# Changing a minibinder against a PTS EIIB protein

The target is a PTS EIIB type-4 domain-containing protein from Lactobacillales, or possibly one domain of it.

Target sequence: MSIELIRIDDRLIHGQVATTWLKDYEIEQVIIADDEINSNEMKKTMAMVAAPTGVRVHIFAVDKFIQVQKENPIKRRTLLLFTNPVDVKKVLDQGIDISEVFIGGMRATSERRRISKAVNISEKEETIFKELDKRGVSLIVQTVPRDERKELSELL

Starting minibinder sequence: MSDEEIDEEFEKLMSSPKFRRLMRNPQNKKVLREIFRILVKMGYSFDEIKEFFDDLYDQVEDLSEKEIRQFIEKALRKAEEQ

Modelled complex:
């Protein structure tokens, strides 16, 4: 399996996060599975601009990503990006194996509370994270590779 | 909409404090204005364009000045390809 890194970050590919994670894991492509981004040409353009030279970006609606992964399992070294845990659960429910997810960034909104410097979660998202944890998914809060690795459960 | 009206809307958008660092460099301002003009002429609403520039700010806030210039010039090139 060549999905090397699964990450939640609603800023997608940004700054030193992009260069450090992509370099450390020798990532060849980024797959973004997100319905809103897939339907928004300006957001797709921004994600493609943000990628470093030599890293491909593919953007899918979540259901389309599930279909493609089942038909043609990924061979390139891949970062799989989500913007939220609901979509992670959807992919796992459809039988695509997810054993570890890095939570790199979740922006503040009126529904979300702060649990770390870069991560804010809503009550709904917390419920989903707890379900993922019970299903054996390792949930790690870590914005860049040199940050301390923290279990999400320690911050709830 | 005239070029003058488009430039006036650009200046309003860039007056937000978060764009202050970007706007200190006249070359950045020139490139960002061209991107704004292209997006308006392509028919995007000002709300959609605001979202684009908010996303651009988020992408560049941690970058060096050299990296910012490279990023916004790449964004201009992509906008021109549309």
């Amino acid at each position: 399996m060549s999905i090397e890194l699964i990450r939640i970050d609603d800023r997608l590919i940004h700054g030193q996060v992009a260069t450090t994670w992509l370099k450390d894991y020798e990532i060849e492509q980024v797959i973004i599975a997100d319905d809103e981004i897939n339907s928004n040409e300006m957001k797709k353009t921004m994600a493609m601009v943000a990628a470093p030279t030599g890293v491909r970006v593919h953007i899918f609606a979540v259901d389309k990503f599930i279909q493609v992964q089942k038909e043609n399992p990924i061979k390139r070294r891949t970062l799989l990006l989500f913007t939220n845990p609901v979509d992670v659960k959807k992919v796992l429910d459809q039988g695509i194996d997810i054993s570890e997810v890095f939570i790199g960034g979740m922006r503040a909104t009126s529904e979300r509370r702060r649990i770390s410097k870069a991560v804010n979660i809503s009550e709904k998202e917390e419920t989903i994270f707890k379900e993922l944890d019970k299903r054996g998914v390792s949930l790690i809060v870590q914005t860049v590779p040199r940050d301390e690795r923290k279990e999400l459960s320690e911050l709830l | 909409m005239s070029d003058e009206e488009i430039d006036e809307e650009f200046e309003k958008l860039m007056s937000s404090p978060k764009f202050r660092r970007l706007m200190r460099n006249p070359q950045n301002k020139k490139v960002l204005r061209e991107i704004f003009r292209i997006l308006v002429k392509m028919g995007y609403s000002f709300d959609e364009i605001k979202e684009f520039f908010d996303d651009l700010y988020d992408q560049v806030e941690d970058l060096s000045e050299k990296e910012i210039r490279q990023f916004i010039e790449k964004a201009l090139r992509k906008a021109e390809e549309q």

Every structure and effect described here is a computed prediction, and none has been confirmed by experiment.

1. Does the binder bind the target better with K74R? Prediction: no, worse than the starting design, which remains the current lead. K74, in the binder's helix 5, rests against target V49 and hydrogen-bonds to the backbone of target V49 and A51. With arginine, the binder has no reliable placement on the target. The positive charge is preserved, so the site may depend on lysine's reach and compact tip.

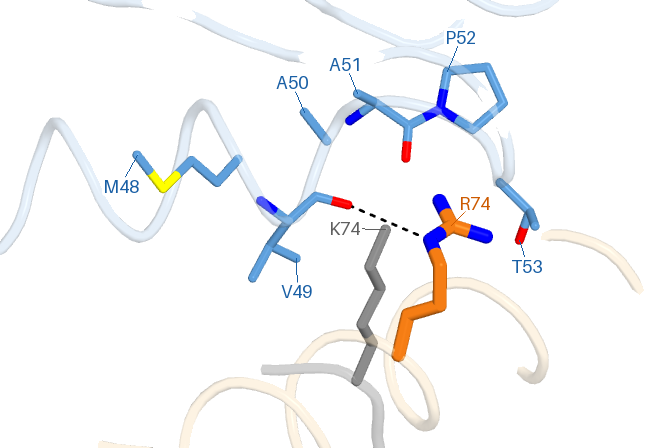
Binder change K74R beside target M48 to T53, with the old side chain gray, the new one orange and target residues blue. Each close-up shows one of several predicted models, with close polar atoms joined by dashes; some don't hold up in repeat predictions, and the text doesn't count them.

2. Would the E51Q/K74I variant bind less well than the current lead? Prediction: yes, less well. Binder E51, in helix 4, forms a salt bridge with target K43. Glutamine lacks the charge for that, and an isoleucine side chain cannot make the hydrogen bonds of binder K74. The modelled complex becomes uncertain, and either loss could be responsible.

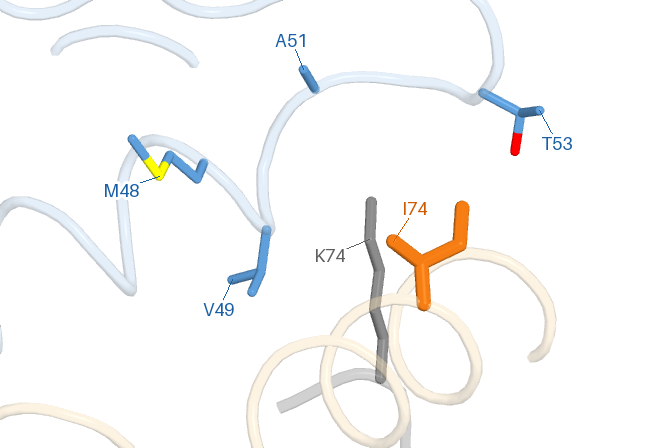
Binder change K74I beside target M48, V49, A51 and T53.

3. Would L63H count as an affinity-maturing change? Prediction: no, it erodes affinity. L63 lies in a binder loop and has no lasting contact with the target, yet histidine here leaves the docking in doubt. The contacts do not explain this, though leucine may help hold the binder's own fold.

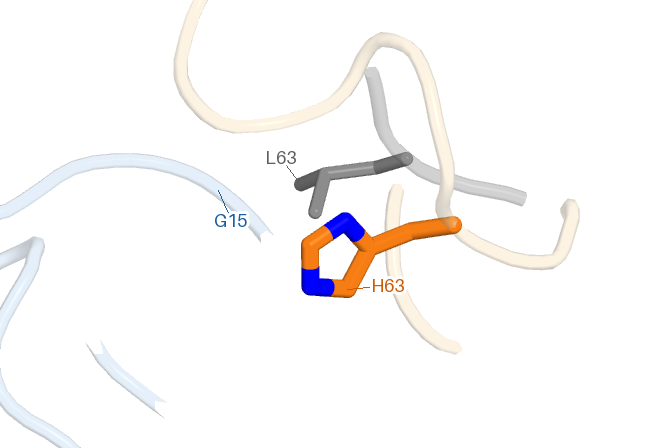
Binder change L63H near target G15.

4. Does E51R/K74R bring about stronger binding than the current lead's? Prediction: no, binding weakens. Arginine at binder position 51 puts a positive charge where glutamate paired with target K43, and no dependable complex emerges. Repulsion is plausible, but K74R is unfavorable alone, so the effect of reversing the charge cannot be separated out.

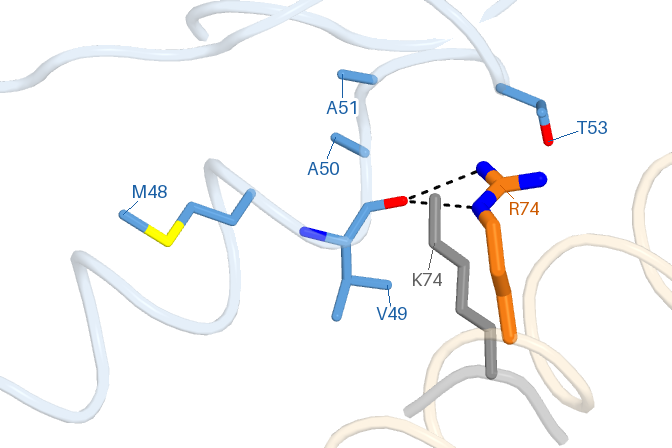
Binder change K74R beside target M48, V49, A50, A51 and T53.

5. We need a binder at least as good as the current lead. Does Q27H/E48Q clear that bar? Prediction: yes, and it surpasses it, becoming the current lead. Binder position 27, in helix 3, has no regular target partner before or after. In helix 4, binder E48 only grazes target M42, whereas Q48 packs against it, and binder D55 gains a salt bridge with target K43. A neutral amide may suit the greasy methionine better than a charge does, but neither change is tested alone.

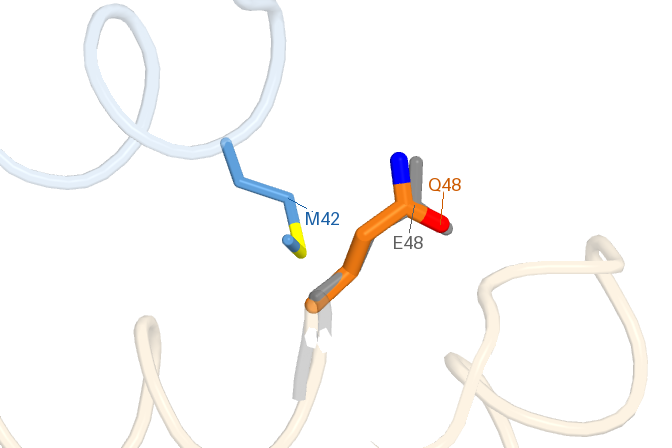
Binder change E48Q beside target M42.

6. Does the binder hold the target better with F71I? Prediction: no, worse. From helix 5, binder F71 lies against M46, V49 and A50, a hydrophobic patch on a target helix. With isoleucine, the binder cannot be placed with confidence. The smaller, branched side chain probably fails to cover the patch as the broad ring does.

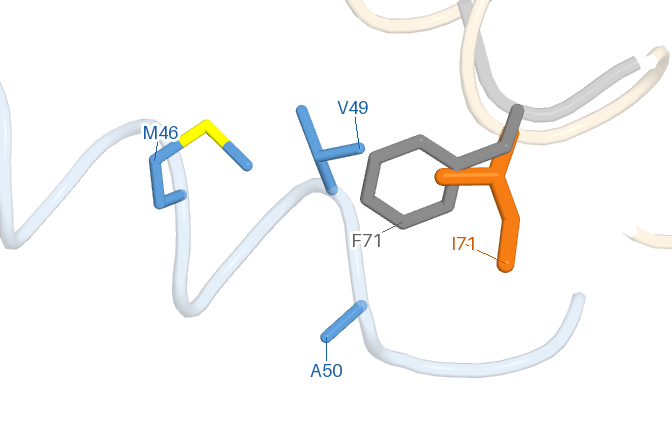
Binder change F71I beside target M46, V49 and A50.

7. Would the F52Y variant bind less well than the current lead? Prediction: no, about as well. Either ring at this position in binder helix 4 sits against target M42 and M46, suggesting that there is room for the hydroxyl. Binder Y44 picks up contact with target E41, and binder E51 packs against target K43, without a clear benefit. The binder keeps F52.

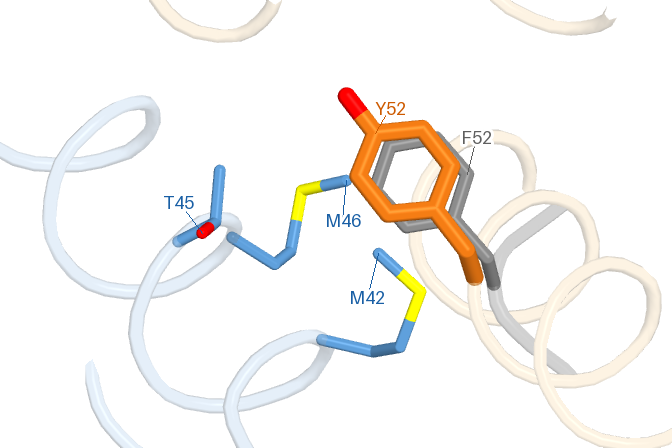
Binder change F52Y beside target M42, T45 and M46.

8. Would V40A be considered affinity-maturing? Prediction: no, affinity stays flat. Neither side chain at this site in binder helix 3 consistently reaches the target. The neighboring binder residue L39 loses its contact with target M42, which suggests that this contact matters little. The change is set aside.

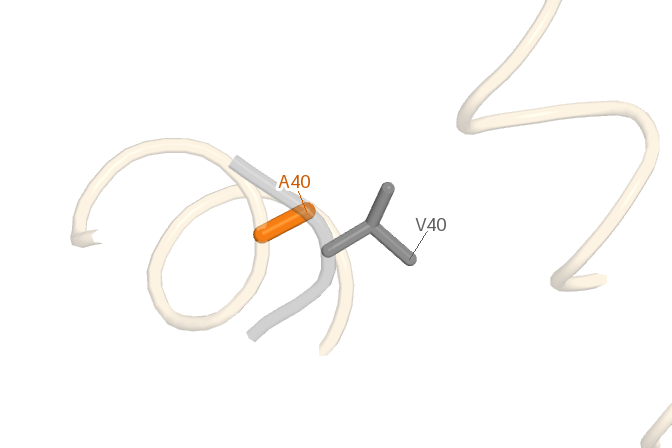
Binder change V40A, with no target residue near enough to draw.

9. Does K78V produce stronger binding than the current lead's? Prediction: yes, far stronger, and this variant becomes the current lead. Both lysine and valine, in binder helix 5, touch target V49, but valine offers a compact hydrophobic surface with no charge. Elsewhere, binder Y44 gains contact with target E41 and binder F52 with target T45, while binder E51 trades its salt bridge to target K43 for a hydrogen bond to target N40. Valine may let the whole binder settle more favorably along the target helix.

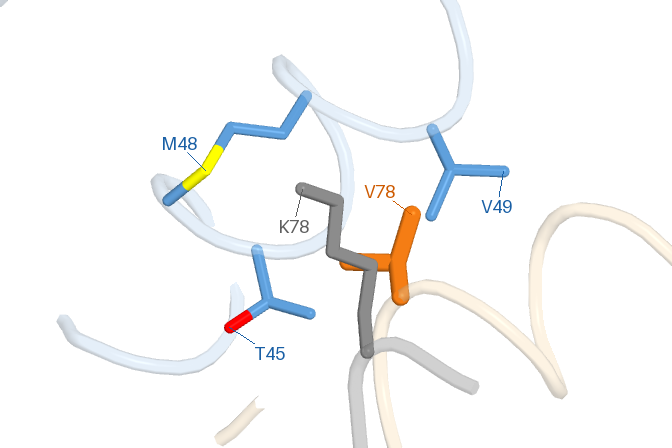
Binder change K78V beside target T45, M48 and V49.

10. Suppose we want nothing weaker than the current lead. Does I38V/I68Q qualify? Prediction: yes, it roughly matches it. These binder positions, in helices 3 and 5, have no persistent target contacts in either form. Binder L56 comes to rest against target M46 with no evident advantage, and neither change is carried forward.

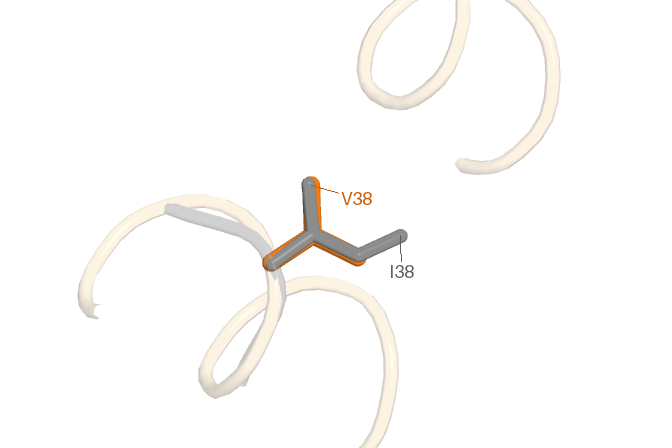
Binder change I38V, with no target residue close enough to show.

11. Does the binder bind better with E81A? Prediction: no, about the same. Near the end of binder helix 5, neither glutamate nor alanine steadily engages the target, so this charge seems dispensable. The current lead stands.

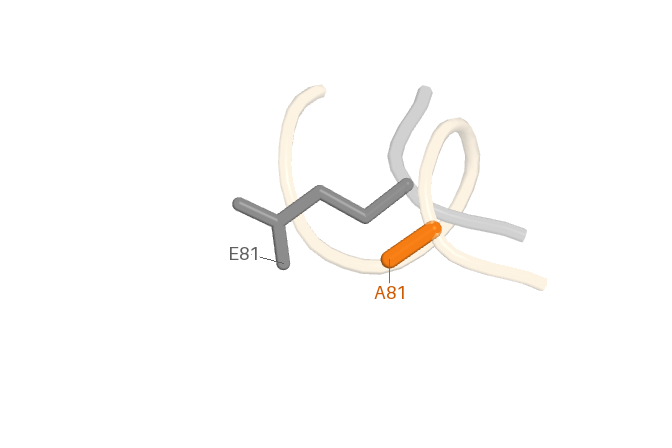
Binder change E81A, with no target residue near enough to draw.

12. Would I68Q/V78I bind less well than the current lead? Prediction: yes, far less well. Binder position 68 still has no regular partner, while I78 reaches target M48 as well as V49. Binder Y44 loses target E41, and binder E51 switches from target N40 back to K43, although binder L56 gains target M46. I68Q was tolerated alongside I38V, so suspicion falls on the larger residue at 78, but this pair cannot settle the matter.

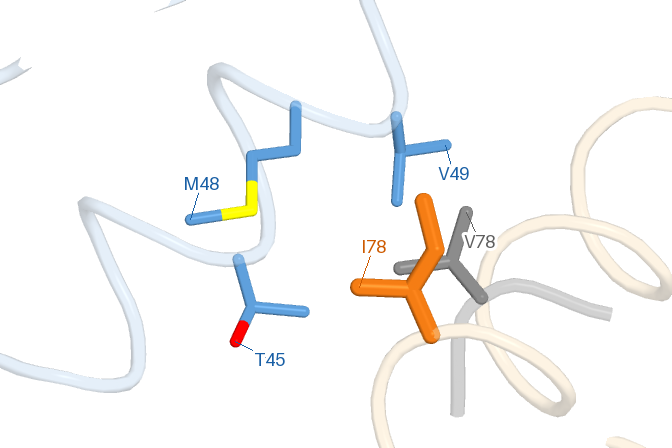
Binder change V78I beside target T45, M48 and V49.

13. Would F52A/D55E mature the binder's affinity? Prediction: no, it erodes it severely. In helix 4, binder F52 covers target M42, T45 and M46, while binder D55 lies against target K43 and M46 and forms a salt bridge with that lysine. The variant yields no trustworthy bound arrangement. Alanine probably leaves a hydrophobic gap, and the longer glutamate may misplace its charge, but their separate shares are unknown.

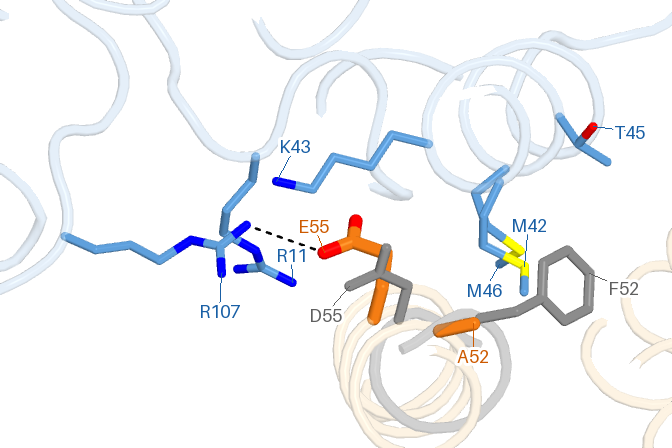
Binder changes F52A/D55E among target R11, M42, K43, T45, M46 and R107.

14. Does Y44F/V78I bring stronger binding than the current lead's? Prediction: no, binding weakens greatly. Y44, in a binder loop, touches target E41 and M42, whereas phenylalanine keeps only M42. Binder I78 again reaches target M48, and the salt bridge from binder E51 to target K43 returns. We cannot simply blame the missing hydroxyl, since variant 12 loses the same E41 contact with tyrosine in place.

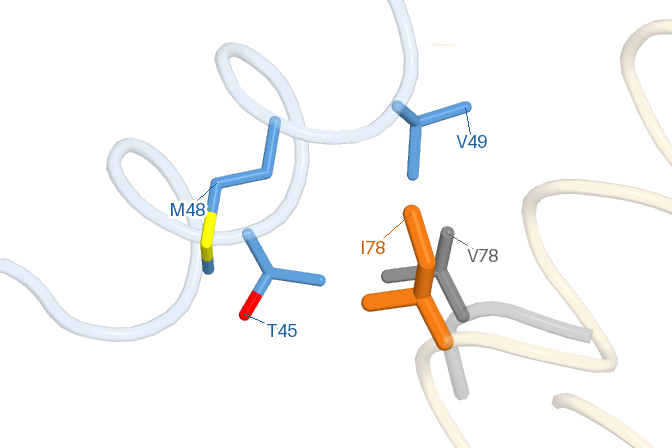
Binder change V78I with target T45, M48 and V49.

15. If the current lead sets the bar, does E65D clear it? Prediction: no, it falls far short. The change shortens an acidic side chain in binder helix 5, and neither version has a stable target contact. The contacts offer no explanation for so large a drop.

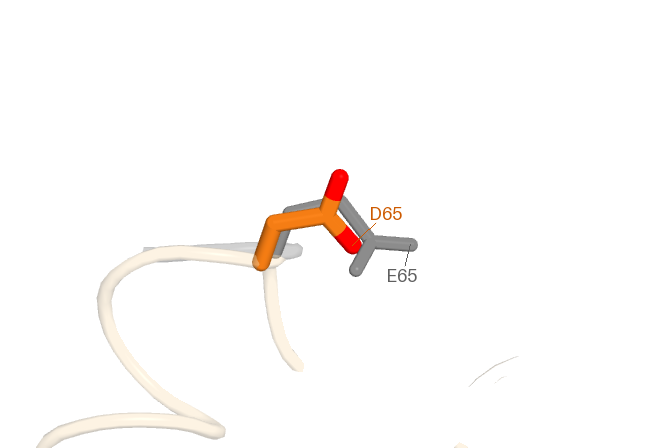
Binder change E65D, with no target residue close enough to show.

16. Does the binder bind better with V78I alone? Prediction: no, far worse. Isoleucine keeps target V49 and adds M48, whose backbone also gains a hydrogen bond from binder K74. Yet the gains that came with valine disappear: binder Y44, E51 and F52 lose target E41, N40 and T45 respectively, and E51 returns to target K43. One extra carbon is enough, perhaps because it shifts how the binder sits, and it could account for variants 12 and 14 as well.

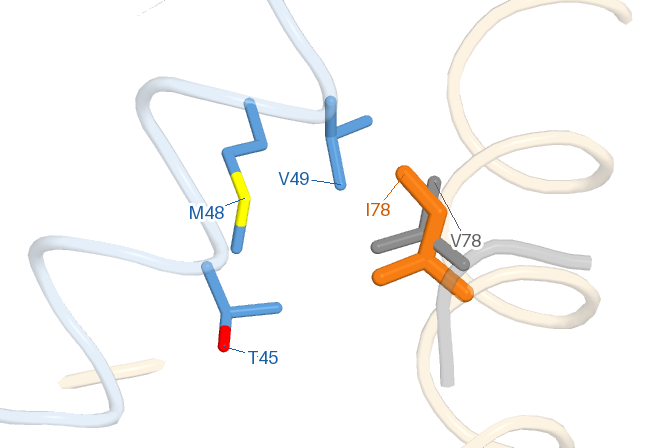
The single binder change V78I beside target T45, M48 and V49.

17. Would the E51W variant bind less well than the current lead? Prediction: yes, much less well. Binder E51 hydrogen-bonds to target N40, whereas tryptophan spreads over target M42, K43 and M46. Meanwhile binder F52 loses target T45, and binder D55 loses its salt bridge with target K43. The bulky ring appears to make its contacts at its neighbors' expense.

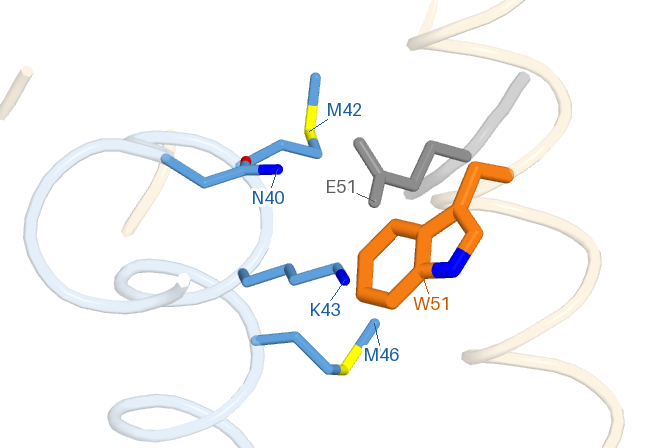
Binder change E51W beside target N40, M42, K43 and M46.

18. Would Q48K be an affinity-maturing change? Prediction: no, it erodes affinity sharply. In the current lead, binder Q48 only brushes target M42, and lysine does the same. A positive charge may be unwelcome here, but the contacts themselves reveal no cause.

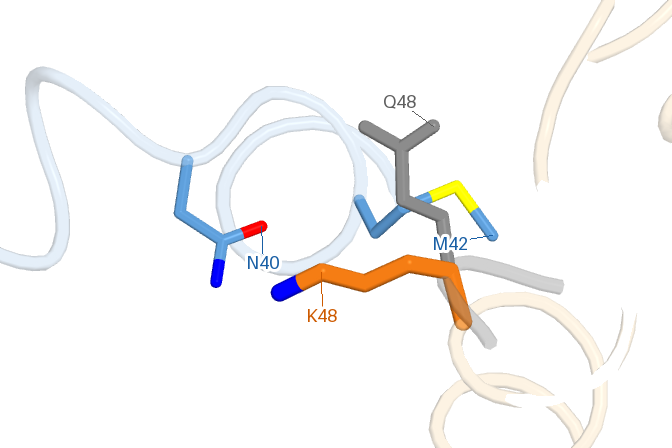
Binder change Q48K near target N40 and M42.

19. Does E51T/K74F give stronger binding than the current lead's? Prediction: no, binding is far weaker. Threonine may be too short to reach target N40 as binder E51 does, and a phenylalanine ring cannot replace the hydrogen bonds from binder K74 to the backbone of target V49 and A51. The binder's position becomes uncertain, and neither change can be singled out.

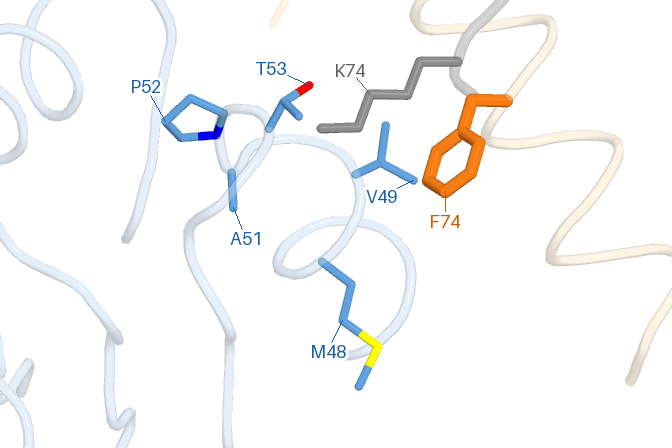
Binder change K74F beside target M48, V49, A51, P52 and T53.

The best design overall is variant 9, which carries Q27H/E48Q/K78V. Its interface is modelled with confidence, and it is predicted to bind far better than the starting design.

Final sequence: MSDEEIDEEFEKLMSSPKFRRLMRNPHNKKVLREIFRILVKMGYSFDQIKEFFDDLYDQVEDLSEKEIRQFIEKALRVAEEQ

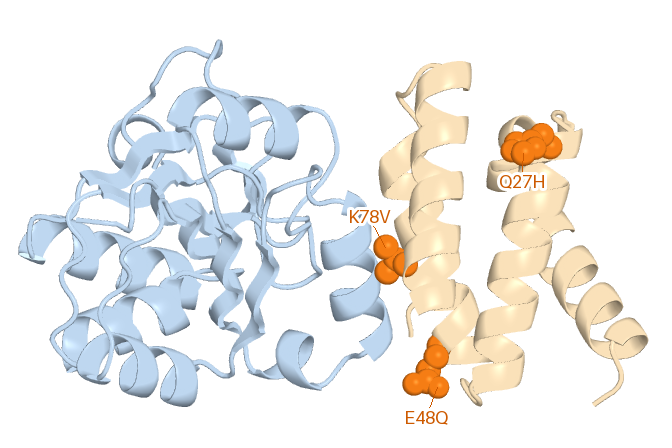
The final complex, with the target pale blue, the binder pale orange and the side chains changed by Q27H/E48Q/K78V as orange spheres.

What, then, does this target want from a binder? The predictions favor hydrophobic cover for the target helix bearing M42, T45, M46, V49 and A50. Aromatic rings at binder positions 52 and 71 supply much of it, with tyrosine tolerated at 52, and binder Y44 extends the cover to target E41. Against target V49, the favored design has the small side chains A75 and V78, and valine at 78 fares far better than either lysine or isoleucine.

Around that patch, the predictions favor well-placed polar groups: binder K74 for the backbone of target V49 and A51, binder D55 for target K43, and binder E51 for target N40. Binder Q59, never varied, hydrogen-bonds to the backbone of target I13 and G15. Binder H27 and Q48 are favored as a pair.

The predictions argue against replacing binder K74, shrinking the central rings, or placing tryptophan at 51 or lysine at 48. They also disfavor L63H and E65D, so a position without a steady target contact is not necessarily free to change.